Engineer: The target is a bacterial PA2169 family four-helix-bundle protein, with this sequence: MPQHITNDHDLREAISGLSSVQQRVLGGQFVANVSHLSQDPRISRAIDAAANSDISQAELEETYKTVKAFATQTYTACGSDADWAAQAEHFLAAAAAASLSSDDQSGARGAWKAAMQARMAKNCEMILNDDGGLANESEKQYQMAERYLEGLAQ

The starting minibinder is: MSAYQRIMEKLYEEFVEEMEKKGISVEKVLEKAGERDPELRRFLRDLLVVKGIDEILGSKISPKIIFKRLYELNDIIVELS

A model of the two together, with the target as the first chain:
Amino acid sequence: MPQHITNDHDLREAISGLSSVQQRVLGGQFVANVSHLSQDPRISRAIDAAANSDISQAELEETYKTVKAFATQTYTACGSDADWAAQAEHFLAAAAAASLSSDDQSGARGAWKAAMQARMAKNCEMILNDDGGLANESEKQYQMAERYLEGLAQ
Amino acid sequence: MSAYQRIMEKLYEEFVEEMEKKGISVEKVLEKAGERDPELRRFLRDLLVVKGIDEILGSKISPKIIFKRLYELNDIIVELS
């Protein structure tokens, strides 16, 4: 039976049932959906690494360290000012780093963290554009996860 | 009201409504927050019990931190669901 994902409980349950590699691939898709918020090549490299199921541990760790450093760098640069474009880029970088984390200190939930950071990035974009409306990023993530799960069942 | 304030208030309202809908107590949320990070527990107590969203948005806490804390609250709510 195909799994329907219509809320955050469904999404969190679906993610928890995935292997660490599957969580990385799905998490990278959440990052890719908001990747327009940065032109830095460290983001596109992280997305490519996430999608590569066969990536070596060494390359994965190196890519993670690079994008994590970018997330730290963009955090520092945005400071406490309401520079929402800089904050959007920071949350995108944090989402990319989360997607590559196989560390289970948070229970191997890197894809869940990537989903949340991507939503924060989208909300920064909406604030920048003075759009107080509803962001539908969560609904897009439910659809991405459904499609991913359907692909696995083939 | 700025888009920032509208978005933060909307996120807060959605998360609190989910707590009420699922019967999740503030006590349980604060317990889980403390297991993760004592600073998160203090923030959520201020937000949910002592001050409310308007005072938090008017405080000196940076918008980026408030964003992160709100999504940590959602993560706890989903975990407790």

Analyst: All the structures and binding effects discussed here come from prediction rather than measurement.

Engineer: The first step is F67V, in the binder's fifth helix. What happens?

Analyst: The modelled interface deteriorates sharply. F67 lies against the target's F91, M120, N123 and C124, whereas the valine variant has no reliable placement. A short, branched side chain probably cannot reach far enough into this largely hydrophobic patch. The starting sequence remains the working design.

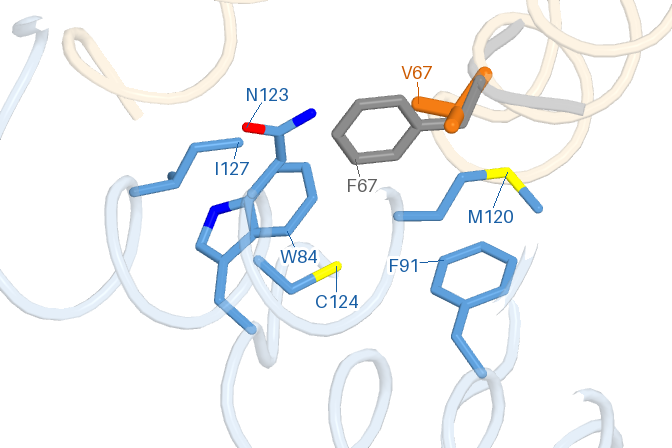
F67V overlaid on the earlier pose, with the old side chain gray, the new one orange and target residues, including F91, M120 and N123, blue. Only one of the repeated predictions is pictured each time, with dashes for its possible hydrogen bonds; the text goes by what most predictions agree on, which may be fewer bonds.

Engineer: What about I7V, S62T and P63R together?

Analyst: That variant is expected to be a much weaker binder and is dropped. In helix 1, I7 touches the target's N123, M126, I127 and G132. P63 rests on target W84, while loop residue S62 has no stable partner. Afterward the binding geometry is uncertain, and no single mutation can be blamed.

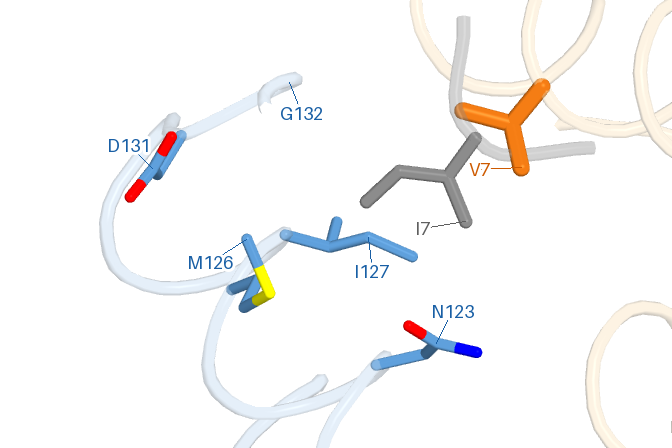
I7V overlaid on the earlier pose, near target N123, M126, I127 and G132.

Engineer: How does R6Q, in helix 1, fare?

Analyst: It is computed to be favorable and enters the working design. The arginine only grazes G132 in a target loop, while glutamine settles against it. A shorter, neutral side chain may fit more easily beside the exposed backbone of a glycine.

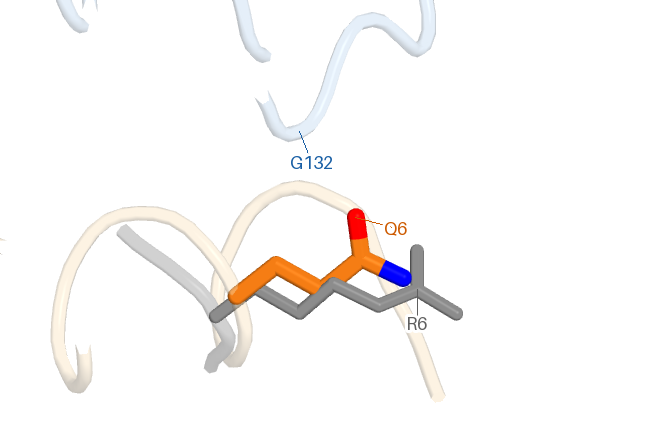
R6Q beside target G132.

Engineer: Next come I7L, L11D and V78T.

Analyst: The score is essentially unchanged, so the working design stays. Previously, I7 sits by target I127 and its neighbors, L11 brushes target N123 and L134, and V78 meets target D8, R12 and W112. None of the replacements holds a consistent contact, and the binder sits differently, so this says little about what the original arrangement tolerates.

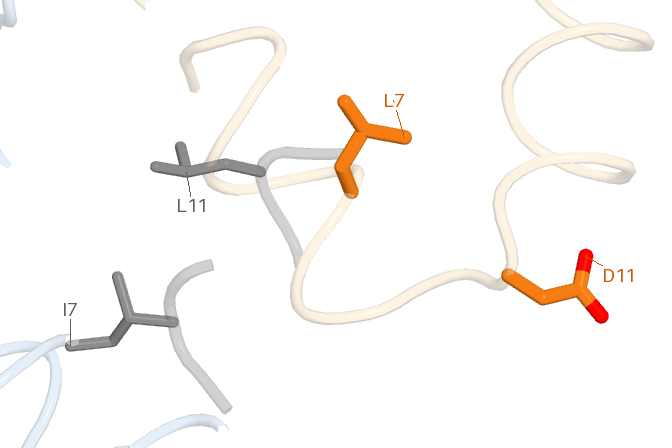
I7L and L11D, with the old binder overlaid on the new pose and no target residue close enough to draw.

Engineer: And A3V, E14R and Y71H?

Analyst: The combination is far inferior by the score and is discarded. A3 touches the target's D130 and D131, and E14 skims its L134. Y71 lies across target M116, R119 and M120 and hydrogen-bonds to N123. The variant cannot be placed with confidence. Losing tyrosine's reach is a plausible cause, though the other mutations could contribute.

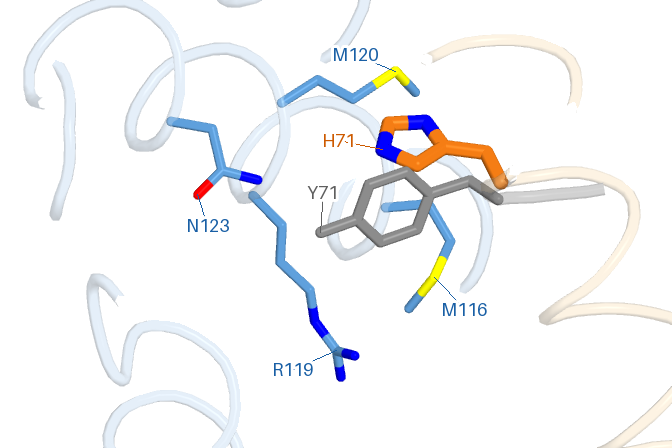
Y71H overlaid on the earlier pose, among target M116, R119, M120 and N123.

Engineer: What does D75Q do alone?

Analyst: It is computed to be strongly unfavorable, so aspartate stays. From helix 5, D75 forms a salt bridge with target R12 and a hydrogen bond with target W112. With glutamine, no dependable complex emerges. An amide can still hydrogen-bond, which suggests that the negative charge or shorter length matters.

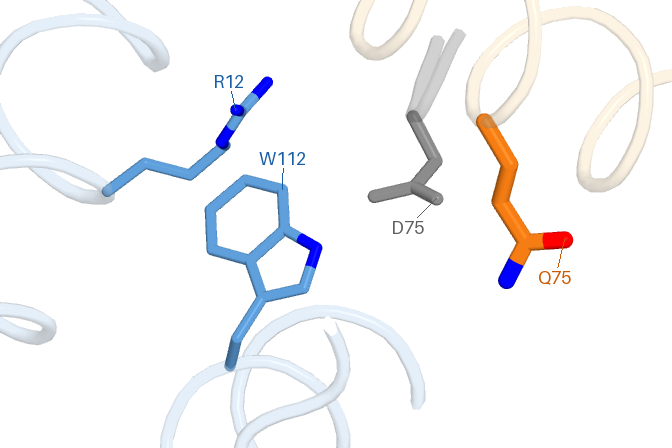
D75Q with target R12 and W112.

Engineer: And Q5D, back in helix 1?

Analyst: The modelled interface deteriorates greatly, and the mutation is rejected. Neither residue steadily touches the target, although binder I7 loses its contact with target I127. The contacts alone do not explain so large an effect.

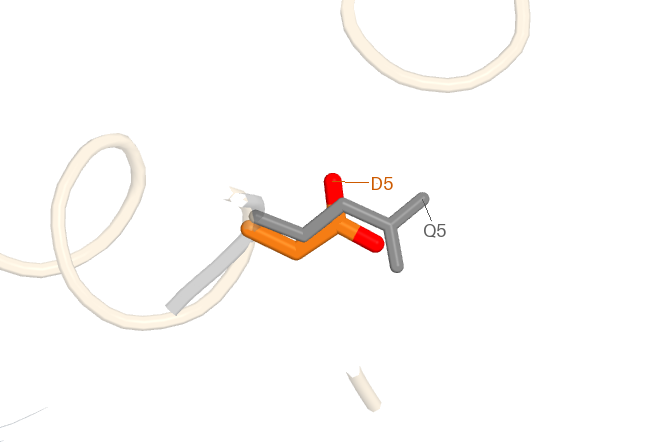
Q5D, with no target residue near enough to draw.

Engineer: The next step combines K64Q, K68E and E79D.

Analyst: The modelled interface improves, and all three are carried forward. K64 lies against target Y75 and Q87; glutamine keeps Y75, reaches H90 and F91, and hydrogen-bonds to H90. K68 only skims target M120, whereas E68 rests on target F91. E79 has no regular partner, but D79 forms salt bridges with target R12 and R109. A more acidic helix 5 may suit these arginines, but the credit cannot be divided.

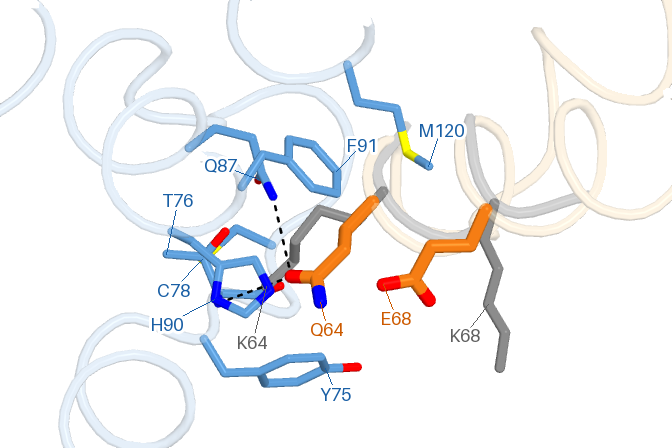
K64Q and K68E near target Y75, Q87, H90, F91 and M120.

Engineer: What follows from Q6V, S62V and S81A?

Analyst: A much weaker binder is expected, so none is kept. Q6 touches target G132, S62 has no lasting contact, and S81 just reaches target H9. The variant's position on the target is unresolved. Each mutation removes a polar group, but which loss matters is unclear.

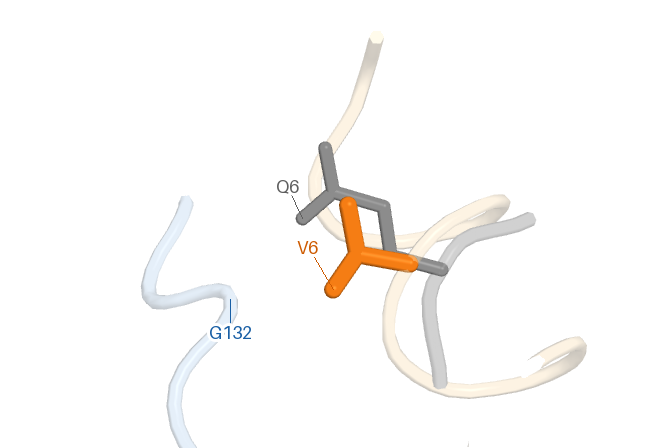
Q6V beside target G132.

Engineer: How about Y4K?

Analyst: It is inferior by the score, and tyrosine is retained. Both side chains lie against target W84 and I127. With the partners unchanged, the likely explanation is that a flexible, charged lysine covers this hydrophobic surface less well.

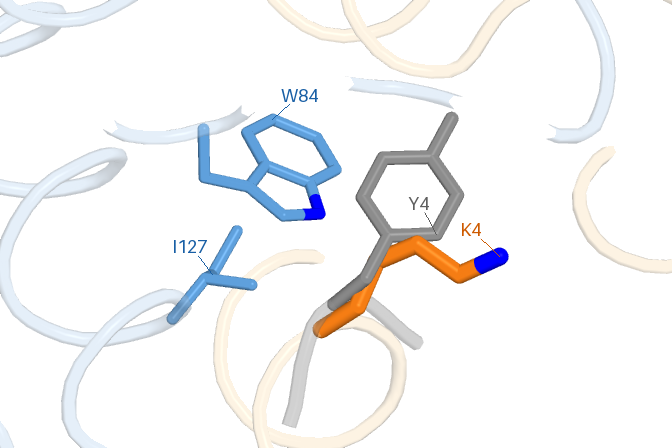
Y4K with target W84 and I127.

Engineer: Now Y4L, I65L and F67H.

Analyst: Together they are computed to be roughly neutral, and the working design stands. L4 keeps target W84 and I127, while L65 gives up a faint contact with target Y75. F67 touches target F91, M120, N123 and I127; histidine keeps M120 and hydrogen-bonds to N123. Elsewhere, binder L11 leaves target L134, and binder Q64 loses its F91 contact and H90 hydrogen bond. Gains and losses may be cancelling.

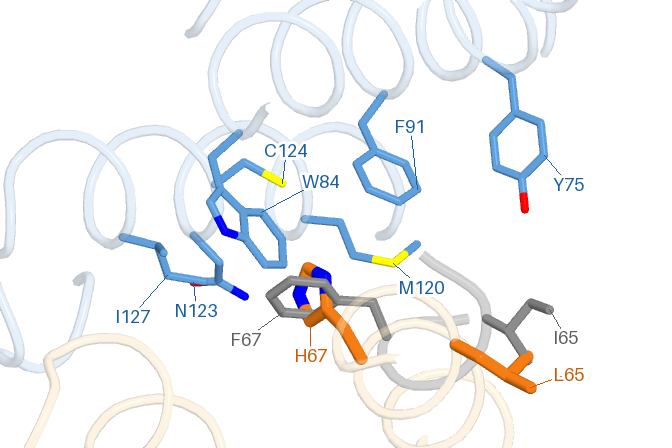
F67H and I65L near target Y75, F91, M120 and N123.

Engineer: What about Y4I, L11Q and Q64E?

Analyst: By the score, this set is greatly inferior, and it is left behind. Y4 covers target W84 and I127, L11 meets target L134, and Q64 engages target Y75, H90 and F91. The variant yields no trustworthy arrangement, so the altered shape at 4, polarity at 11 and charge at 64 all remain possible causes.

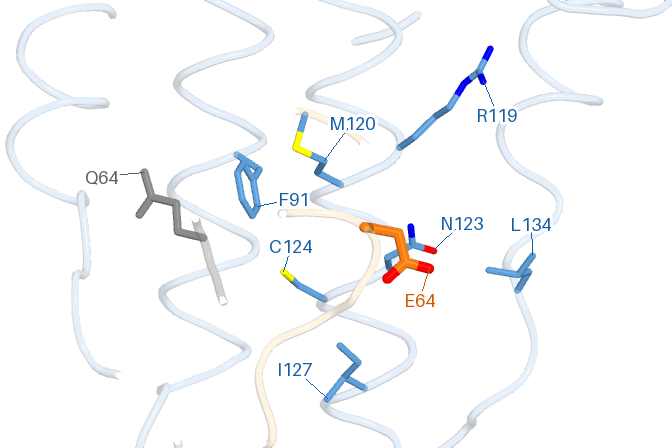
Q64E overlaid on the earlier pose, with target residues including F91, M120 and N123.

Engineer: And A3G, P63G and V78A?

Analyst: These are computed to be highly unfavorable and are not adopted. The original residues touch separate target sites: A3 at D130 and D131, P63 at W84, and V78 at D8, R12 and W112. With all three trimmed, the binder has no convincing placement. Lost packing could be responsible, as could helices loosened by glycine.

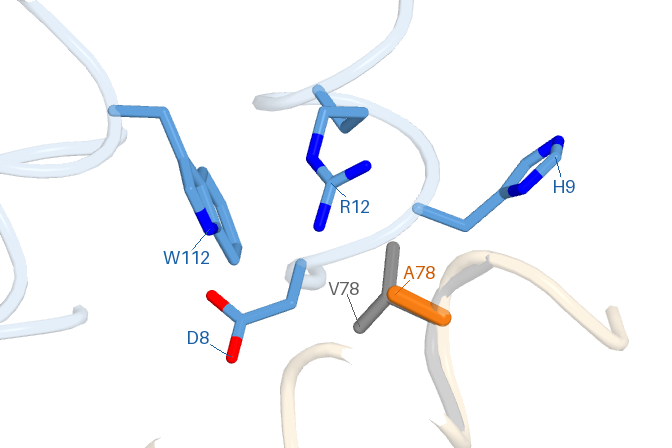
V78A overlaid on the earlier pose, near target D8, H9, R12 and W112.

Engineer: What does F67M do?

Analyst: It is expected to give a stronger binder and joins the working design. Methionine keeps target M120 and N123 but gives up F91 and I127. Binder I7 also loses target M126, and binder Q64 its hydrogen bond to H90. Those losses do not explain a gain; perhaps a long, flexible side chain fits here with less strain than the phenyl ring.

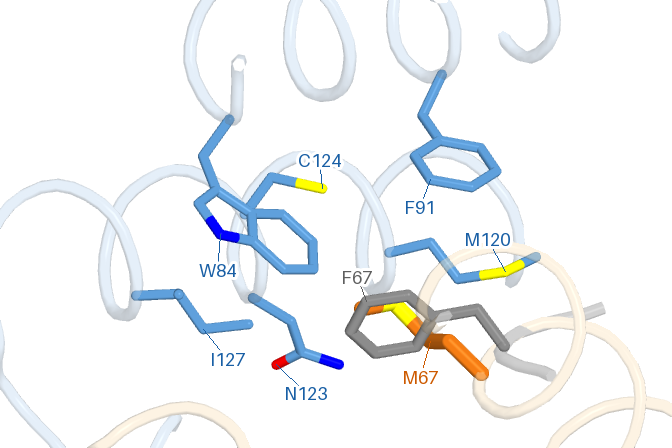
F67M among target F91, M120, N123 and I127.

Engineer: Next are I7T, M67W and S81Q.

Analyst: The modelled interface deteriorates severely, so the working design is unchanged. T7 retains target N123 and I127 and hydrogen-bonds to the backbone of G132 and G133. W67 adds target F91, C124 and I127, and Q81 sits more fully against target H9. Meanwhile, binder A3 trades target D131 for I127, and binder E68 loses target F91. Tryptophan may crowd the site, or threonine may be costly to bury. Either way, extra contacts need not mean a better fit.

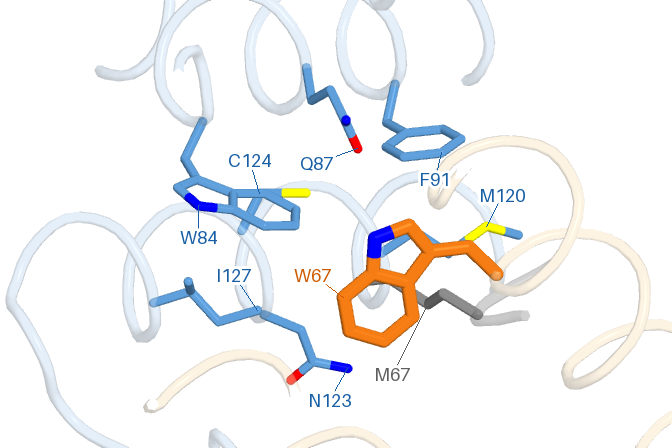
M67W among target F91, M120, N123, C124 and I127.

Engineer: And I7V by itself?

Analyst: Predicted binding is about the same, and isoleucine stays. Valine keeps target N123 and I127 but loses G132. Binder Q64 regains its hydrogen bond to target H90, and binder M67 picks up target C124. This tolerance suggests that S62T or P63R drove the decline in the second step, although the surrounding sequence has since changed.

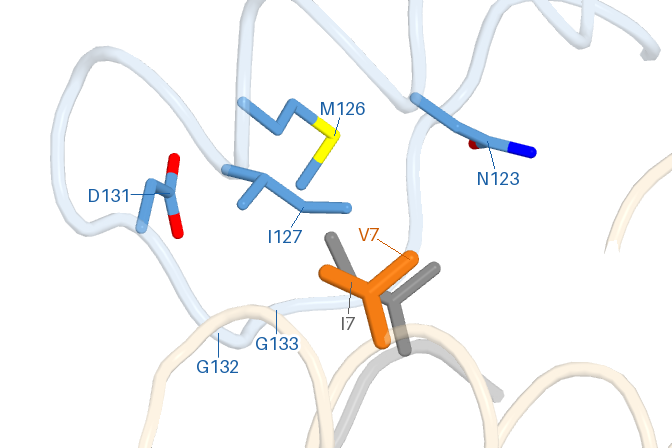
I7V near target N123, I127 and G132.

Engineer: Which design comes out best overall?

Analyst: The working design carrying R6Q, K64Q, F67M, K68E and E79D. It is far superior to the start by the score, and its interface is predicted with confidence. Its sequence is: MSAYQQIMEKLYEEFVEEMEKKGISVEKVLEKAGERDPELRRFLRDLLVVKGIDEILGSKISPQIIMERLYELNDIIVDLS

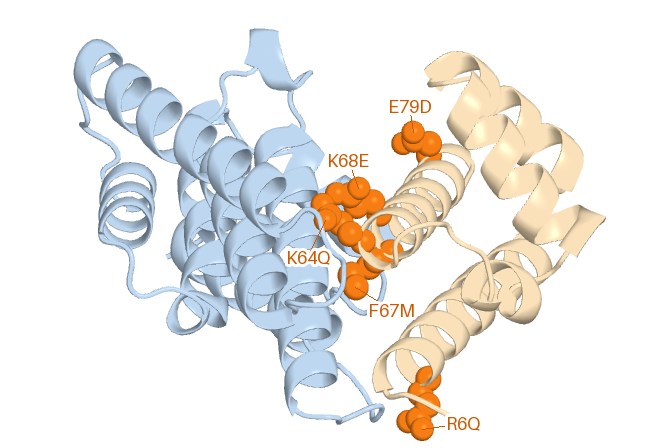
The final complex, with the target pale blue, the binder pale orange and side chains that differ from the start as orange spheres.

Engineer: So what does this target want from a binder?

Analyst: The predictions favor a helix 5 that combines nonpolar packing with an acidic end. Binder M67 and Y71 cover the target surface around M120 and N123, with Y71 hydrogen-bonding to N123. Flexible methionine is preferred to phenylalanine at 67, and short valine does poorly. Binder D75 and D79 pair with target R12 and R109, while binder N74 hydrogen-bonds to target D8 and binder V78 rests by target W112. At the helix's other end, P63 meets target W84, and Q64 and E68 meet target F91.

In helix 1, they favor an uncharged, largely hydrophobic residue at 4 against target W84 and I127, glutamine at 6 beside target G132, and isoleucine or valine at 7.

They argue against valine at 67, glutamine at 75, lysine at 4 and aspartate at 5, even though position 5 has no stable target contact. Tryptophan at 67, histidine at 71 and shrinking positions 3, 63 and 78 also look risky, though that evidence comes only from combined mutations.